Nanobody substitutions against a Eubacteriales transcriptional regulator

Target, a transcriptional regulator from Eubacteriales (possibly a single domain): MKEKLTGYLKMIGKNQGELAKILDIQENTLSFKINGKKDFKMSEMIAITKLIKTKLPNVTMDEIFFKQ

Starting nanobody, numbered sequentially along the chain: DVQLVESGGGSVQAGGSLRLSCAASGKTISSFFMGWFRQAPGKEREGVAAGDPRENIFYYADSVKGRFTVSLDNAENTVYLQMNSLKPEDTALYYCAAEDPDSTRSDSYRSADYWGQGTQVTVSS

Backbone model:
Amino acid sequence: MKEKLTGYLKMIGKNQGELAKILDIQENTLSFKINGKKDFKMSEMIAITKLIKTKLPNVTMDEIFFKQ
Amino acid sequence: DVQLVESGGGSVQAGGSLRLSCAASGKTISSFFMGWFRQAPGKEREGVAAGDPRENIFYYADSVKGRFTVSLDNAENTVYLQMNSLKPEDTALYYCAAEDPDSTRSDSYRSADYWGQGTQVTVSS
């Protein structure tokens, strides 16, 4: 599980089910991506980054996805 | 048939600048989500920048933020990566990548649908 992504979602008041709906993907597909079993698409990373920045404007795509 | 061809790589001293080009064919760049990725020897490929050309909004890796800028030339169907204040740790093979939002959403396992062959950037101290 990518604990950073889950933590950021919690900080902005969203859960995985809500994120799956926003991304227009199934919850089990999102679970596979969060657990590293499938890659996030660029469109998904962009959408998630935009969502998190609505409340946490200093959070970057790197901090969420690129493990720097 | 979609193809991406990178160019503009080369050798430069630290503090220098390079501009990479990604010429697309087969579809307009506004049809894609576009990104730049890089891979240094012995390391995993990492994202450098990604965004939606239609909105002209790009997100950058922290390691390059403020130094690298993506720009577009819709007339030439080309995406650029302007790299300023280059550091030796920027040495890598740089890839252009595109995601086609019209592709089938069947269980994609990759970040992008199309990848270029890459262009080498080498930054010496």

All structures and binding effects described here were inferred by computation rather than observed in experiments.

The first mutant was Ala50Asp + Tyr59Phe, and it was predicted to bind more loosely than the reference (the best design so far, here the starting nanobody). Both positions lie in CDR2. Ala50 had rested against target Met42, and Tyr59 had covered target Ile46, Thr49, Lys50, Lys53 and Met61. The mutant could not be placed on the target with confidence. A carboxylate beside a methionine may have been costly, but so may the loss of the tyrosine hydroxyl.

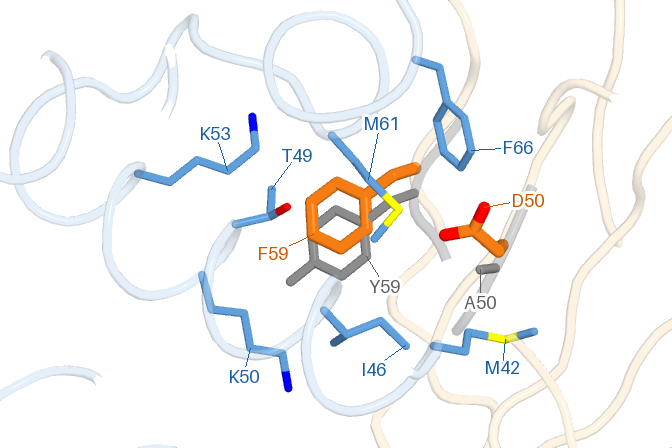
Tyr59Phe and Ala50Asp near target Met42, Ile46, Lys50, Lys53 and Met61, with old side chains in gray, new ones in orange and target residues in blue. Here and below, any dashes link polar atoms that lie close in one sampled model; only those that persist from model to model count as bonds in the text.

The next change was Glu55Tyr + Ser111Tyr, and the computed outcome was a decline in binding. Glu55 in CDR2 had formed a salt bridge with target Lys50, and Ser111 in CDR3 a backbone-to-backbone hydrogen bond with target Met42. No reliable binding mode emerged. Tyrosine cannot supply the negative charge at 55 and might have crowded the backbone pairing at 111.

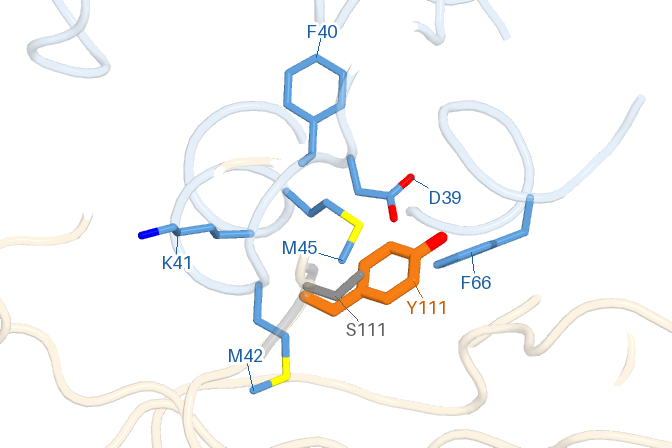
Ser111Tyr with target Asp39, Phe40, Lys41, Met42, Met45 and Phe66.

Phe33Tyr + Ser108Pro + Ser111Asn pushed predicted binding upward. In CDR1, Tyr33 kept the phenylalanine's packing on target Ser43 and Ile46. In CDR3, Pro108 made a backbone hydrogen bond to target Lys33, which the serine had only grazed. Asn111 kept the backbone bond with target Met42, and added packing on target Asp39 and a hydrogen bond to the backbone of target Phe40, a role that suits an amide. Binder Glu99 also gained a salt bridge with target Lys41, although binder Asp62 lost its hydrogen bond to target Thr60. No single substitution could be credited, and all three entered the reference.

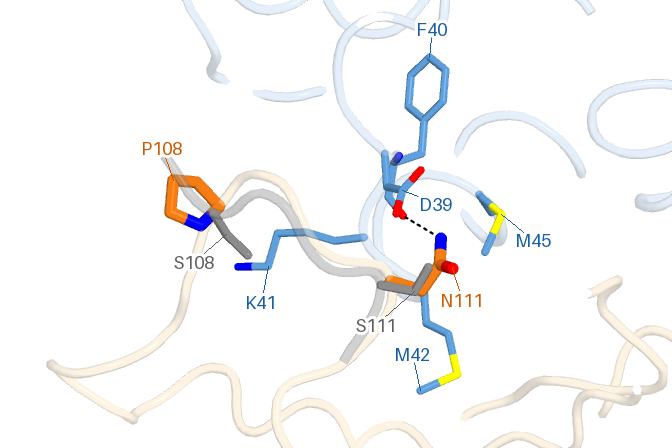
Ser111Asn and Ser108Pro with target Asp39, Phe40, Lys41, Met42 and Met45.

For Tyr33Trp + Ala112Tyr, the predicted outcome was a large loss of affinity. Tyr33 had lain against target Ser43 and Ile46, while Ala112 in CDR3 had just brushed target Met42. Both replacements added bulk near the same target helix, so crowding was a possible cause, but the modelled complex was too uncertain to show it.

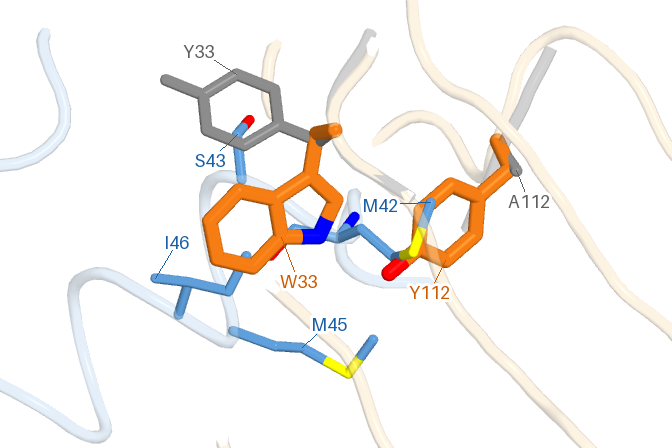
Tyr33Trp and Ala112Tyr laid onto the earlier pose, with target Met42, Ser43, Met45 and Ile46.

Ala112Pro was evaluated alone, and the resulting nanobody was a far looser predicted binder than the reference. The alanine's faint contact with target Met42 did not explain so large an effect, and the mutant had no dependable pose. Proline restricts the backbone, which may not have suited CDR3 as it then stood.

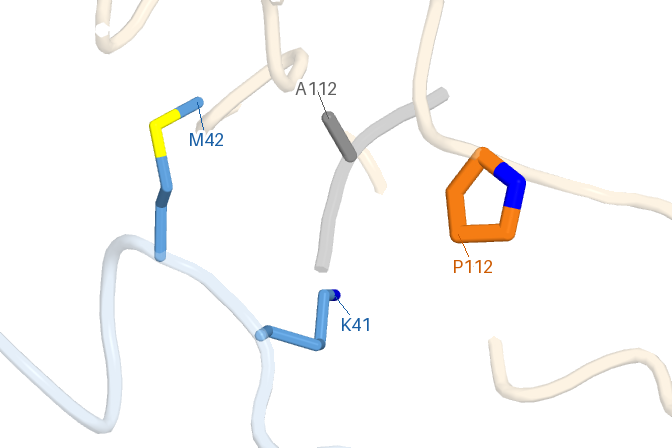
Ala112Pro laid onto the earlier pose, with target Lys41 and Met42.

Pro101Lys was introduced in CDR3, and the modelled outcome was an improvement in binding. Neither residue touched the target consistently. Binder Asn111 gained packing on target Met45, while binder Tyr33 lost target Ile46 and binder Tyr109 lost target Thr29 and Lys33. These contacts did not clearly account for the gain, which may have come from a freer loop. Lys101 was carried forward.

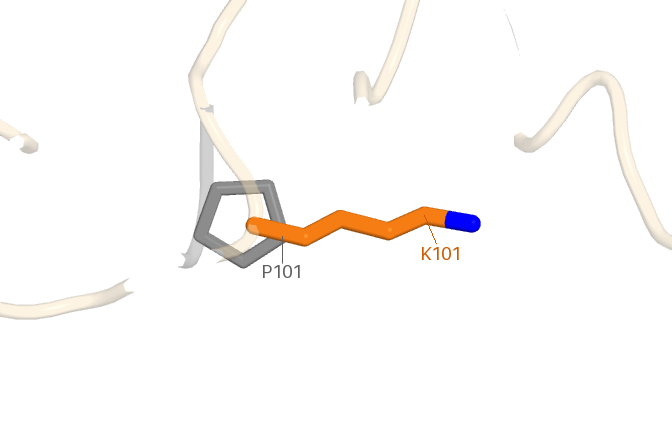
Pro101Lys, with no target residue close enough to be drawn.

Tyr33Ala + Tyr59Asn pushed computed binding downward. Tyr33 had packed on target Ser43, whereas the alanine only skimmed target Met42. In this reference Tyr59 lay on target Ile46 and Lys53, and the asparagine traded both for target Met61. Binder Asn111 also lost target Met45. Two small side chains probably could not replace the surface of two aromatic rings.

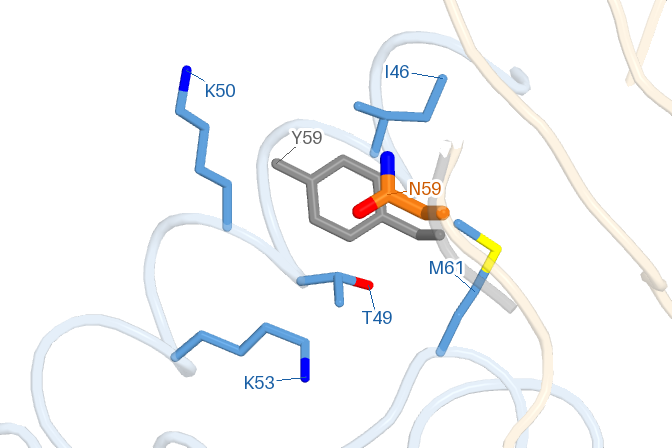
Tyr59Asn with target Ile46, Thr49, Lys50, Lys53 and Met61.

For Pro108Ser + Ala112Pro, the prediction was a gain of affinity. The pose shifted. The restored Ser108 packed on target Asp39 in place of the proline's backbone bond to target Lys33, and Pro112 sat against target Met42, which the alanine had hardly reached. Binder Tyr33 now packed on target Met42 and Ile46, and binder Glu55 regained its salt bridge with target Lys50. Binder Ala50 lost target Met42 and Met61, and binder Glu46 lost target Phe66. Both substitutions entered the reference. Ala112Pro had fared very badly with prolines at 101 and 108, so its effect apparently depended on the rest of the loop.

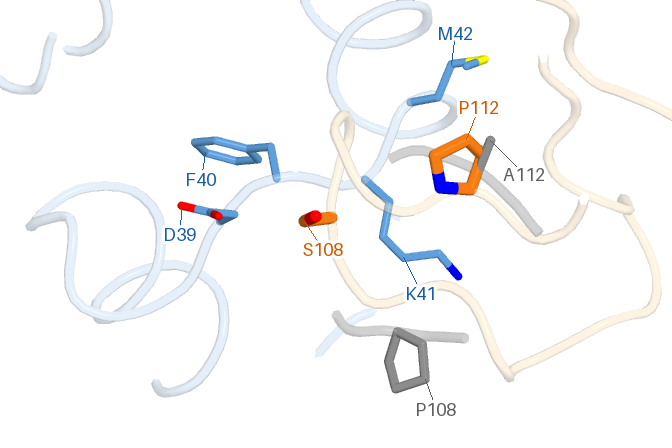
Pro108Ser and Ala112Pro, with the old binder laid onto the new pose and target Asp39, Phe40, Lys41 and Met42 drawn.

The mutant Gly51Ile + Ser103Asn + Ser108Thr was expected to be a far looser binder than the reference. Gly51 in CDR2 and Ser103 in CDR3 had been in marginal contact with target Ile46 and Lys41, respectively, and Ser108 had packed on target Asp39. All three side chains grew, but with no trustworthy complex the cause remained open.

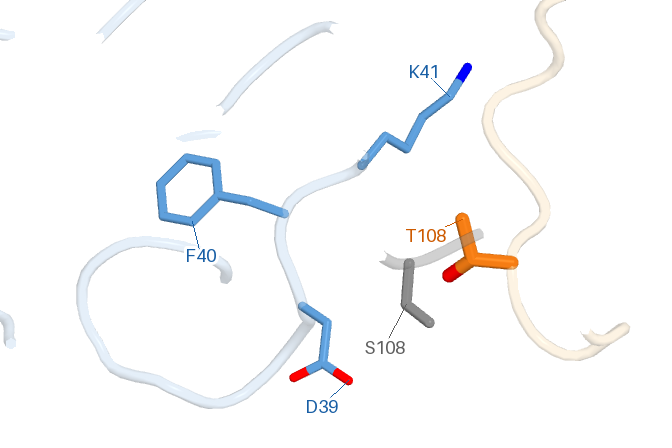
Ser108Thr laid onto the earlier pose, with target Asp39, Phe40 and Lys41.

The single change Tyr59Arg brought a steep decline in predicted binding. The tyrosine had spanned target Ile46, Thr49, Lys50, Lys53 and Met61, while the arginine, in a shifted pose, packed on target Met61 and Phe66. Binder Asp52 and Ile57 moved onto target Ile46, but in the framework Phe37 lost target Met42 and Asp62 lost its hydrogen bonds to the target. A flexible cation was probably a poor substitute for a flat ring beside two lysines.

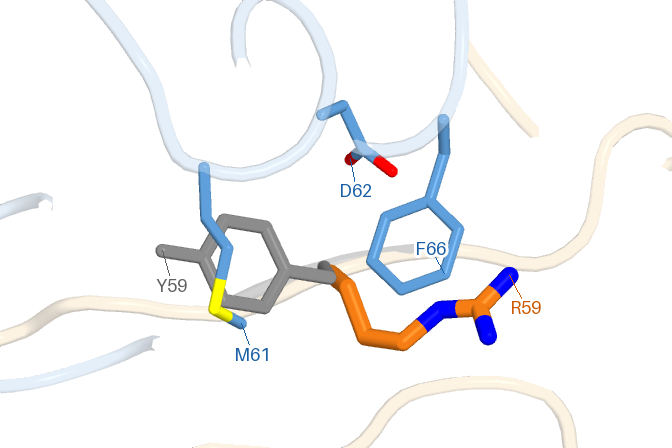
Tyr59Arg, with the old binder laid onto the new pose and target Met61, Asp62 and Phe66 drawn.

Tyr33Leu pushed modelled binding sharply downward. The leucine kept target Ser43 and Ile46 but missed Met42. Binder Glu99 lost its salt bridge with target Lys41, its hydrogen bond to the backbone of target Met42 and its packing on target Ser43. New contacts from binder Ser103 and Tyr109 did not compensate. Hydrophobicity alone seemed insufficient, and the ring may also have helped to position Glu99.

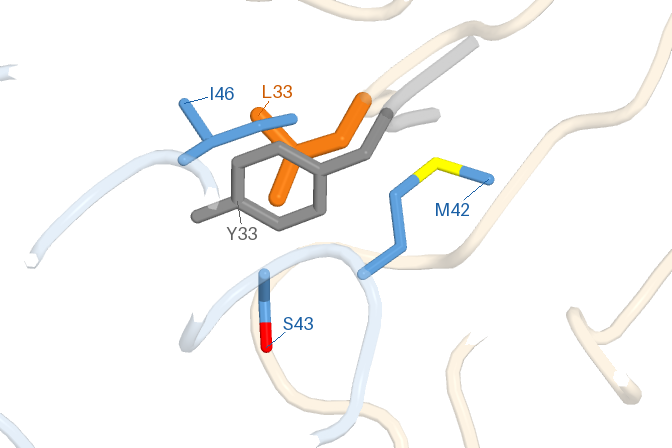
Tyr33Leu with target Met42, Ser43 and Ile46.

For Ser108Asn + Tyr109Leu, the computed outcome was a large loss of affinity. Asn108 left target Asp39, packed on target Lys41 and hydrogen-bonded to the backbones of target Phe40 and Met42. Leu109 kept the tyrosine's backbone bond with target Phe40 and its packing on target Met42, Met45 and Phe66. The local contacts looked favorable, but the pose shifted, separating binder Tyr33 from target Met42, Glu55 from target Lys50 and Tyr59 from target Met61. Those losses may have outweighed the gains in CDR3.

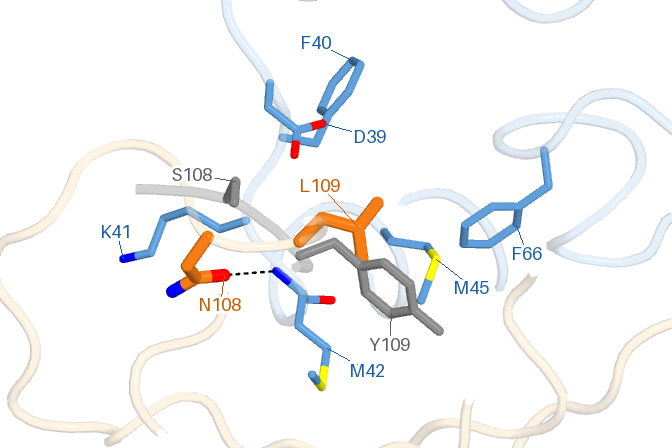
Tyr109Leu and Ser108Asn with target Asp39, Phe40, Lys41, Met42, Met45 and Phe66.

Pro112Gly gave a much looser predicted binder than the reference. The proline had packed on target Met42, and the glycine made no lasting contact. The pose moved, bringing binder Ala50 back onto target Met42 and Met61 but breaking the salt bridge from binder Glu55 to target Lys50 and the contact of binder Tyr59 with target Met61. In this version of the loop, proline probably supplied both nonpolar surface and useful stiffness.

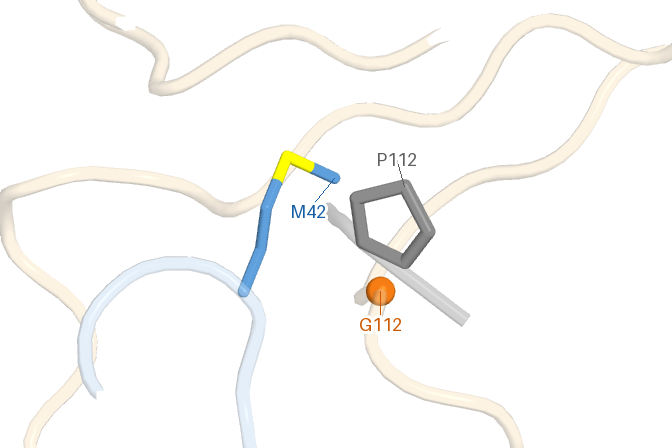
Pro112Gly with target Met42.

CDR2 was changed by Glu55Gln + Tyr59Asp, and the expected outcome was a steep decline in binding. Gln55 reduced the salt bridge with target Lys50 to a neutral hydrogen bond. Asp59 formed a salt bridge with target Lys53, and both packed on target Met61 and bonded to its backbone, but it gave up the ring's packing on target Ile46, Thr49, Lys50 and Lys53. The new polar contacts apparently did not repay the combined losses.

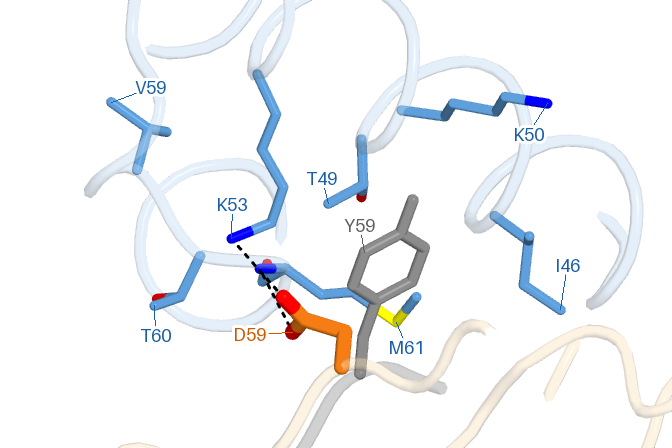
Tyr59Asp with target Ile46, Thr49, Lys50, Lys53, Thr60 and Met61.

Gly35Leu + Asp107Thr drove predicted binding far downward. Gly35 in CDR1 had only grazed target Met42, and Asp107 in CDR3 had done the same with target Asp39 and Lys41. The mutant's position on the target was uncertain. Leucine may not have fitted where there had been no side chain, though the lost charge at 107 could also have mattered.

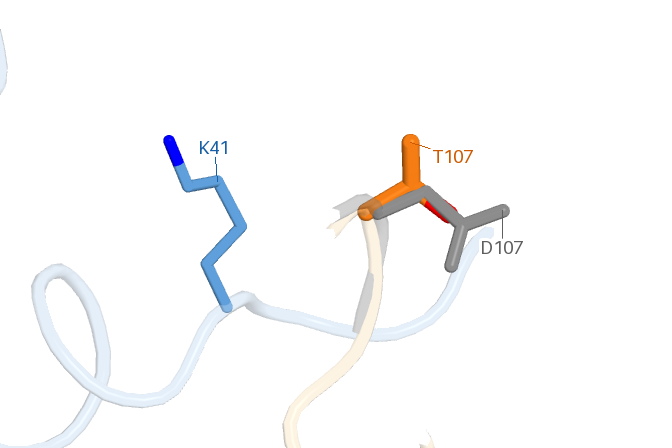
Asp107Thr with target Lys41.

For Tyr59Ser, the modelled outcome was a large loss of affinity. The serine packed on target Met61 and Phe66 and hydrogen-bonded to target Asp62, but the contacts with target Ile46, Thr49, Lys50 and Lys53 disappeared. The binder's own Asp62 lost its hydrogen bonds to target Thr60 and Asp62. A hydroxyl without the ring seemed unable to hold this part of the interface.

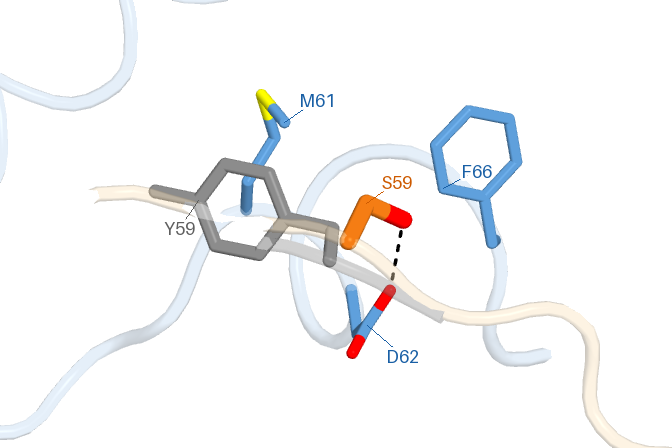
Tyr59Ser, with the old binder laid onto the new pose and target Met61, Asp62 and Phe66 drawn.

Gly35Pro + Glu99Tyr yielded a nanobody predicted to bind far more loosely than the reference. Gly35 had scarcely met target Met42, but Glu99 had formed a salt bridge with target Lys41 and hydrogen bonds to the backbones of target Met42 and Ser43 and to the Ser43 side chain. A carboxylate suits such a site at the start of a helix, where backbone amides lack partners. No credible pose was found, and either the loss of that group or strain from the proline could have been responsible.

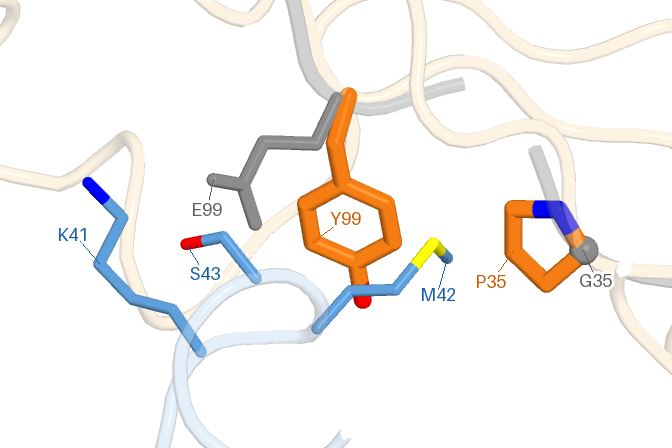
Glu99Tyr and Gly35Pro laid onto the earlier pose, with target Lys41, Met42 and Ser43.

The change Tyr59Ala + Ser106Ala led to a severe decline in computed binding. Position 106 in CDR3 stayed at the fringe of target Lys41. Ala59 touched target Met61, Asp62 and Phe66, abandoning target Ile46, Thr49, Lys50 and Lys53. The pose shifted much as it had with arginine, costing binder Phe37 its contact with target Met42 and binder Asp62 its hydrogen bonds. That resemblance pointed to the missing tyrosine as the likelier cause.

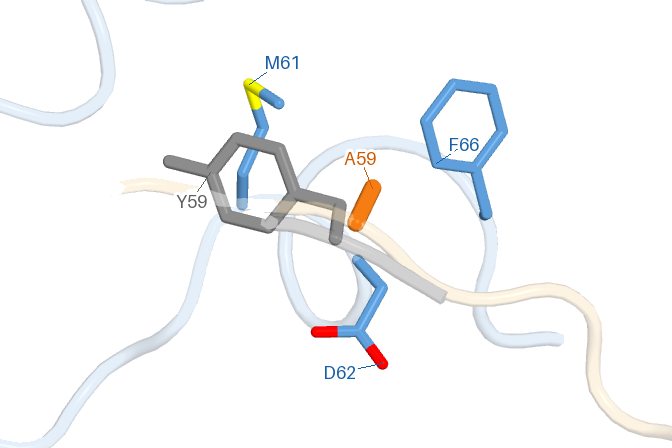
Tyr59Ala, with the old binder laid onto the new pose and target Met61, Asp62 and Phe66 drawn.

Arg54Glu + Arg110Asn moved predicted binding upward. Position 54 in CDR2 had no stable target contact before or after, and position 110 in CDR3 lost a marginal one with target Phe66. Binder Glu99 even lost its salt bridge with target Lys41 and its packing on target Met42, so the contacts did not explain the gain. A lower positive charge may have suited the lysine-rich target. Both substitutions were kept.

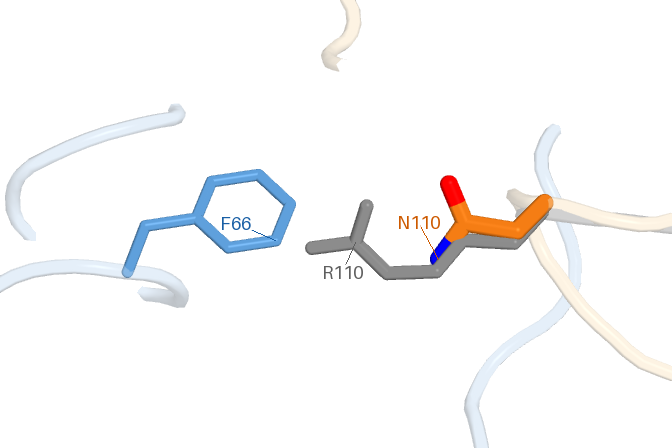
Arg110Asn with target Phe66.

That mutant was the best design overall, with a confidently modelled interface and far better predicted binding than the starting nanobody. It carried Phe33Tyr + Arg54Glu + Pro101Lys + Arg110Asn + Ser111Asn + Ala112Pro.

Final nanobody: DVQLVESGGGSVQAGGSLRLSCAASGKTISSFYMGWFRQAPGKEREGVAAGDPEENIFYYADSVKGRFTVSLDNAENTVYLQMNSLKPEDTALYYCAAEDKDSTRSDSYNNPDYWGQGTQVTVSS

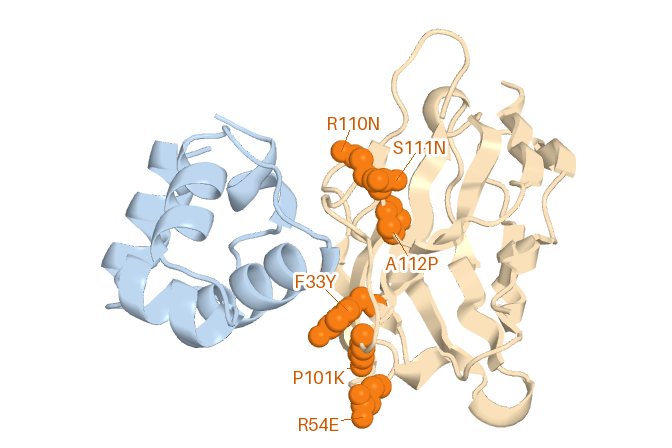
The final complex, with the target in pale blue, the binder in pale orange and the side chains that differ from the start as orange spheres.

The predictions favored a binder that surrounded target Met42 with nonpolar surface, supplied by Tyr33, Phe37, Tyr109 and Pro112. Position 33 did best with an aromatic ring that also covered target Ser43 and Ile46, and Tyr109 extended to target Met45 and Phe66 while pairing with the backbone of target Phe40. Binder Tyr59 was the other main anchor, lying across target Ile46, Thr49, Lys50, Lys53 and Met61. Every mutant that replaced it was predicted to bind more weakly.

Around this packing, the models favored carboxylates at binder 99, for the start of the helix at target Met42 and Ser43, and at binder 55, for target Lys50, although neither was varied alone. Framework Asp62 added a hydrogen bond to target Thr60 and a salt bridge with target Lys67, despite lying near the target's own Asp62. A small serine at binder 108 rested on target Asp39.

The predictions argued against trading either tyrosine at 33 or 59 for a small, aliphatic or charged side chain, and against glycine at 112. Mutants that enlarged binder Gly35 or Gly51 also fared badly, though always alongside other substitutions. Proline at 112 was favored only once the prolines at 101 and 108 were gone, so CDR3 substitutions were best judged in the context of the whole loop.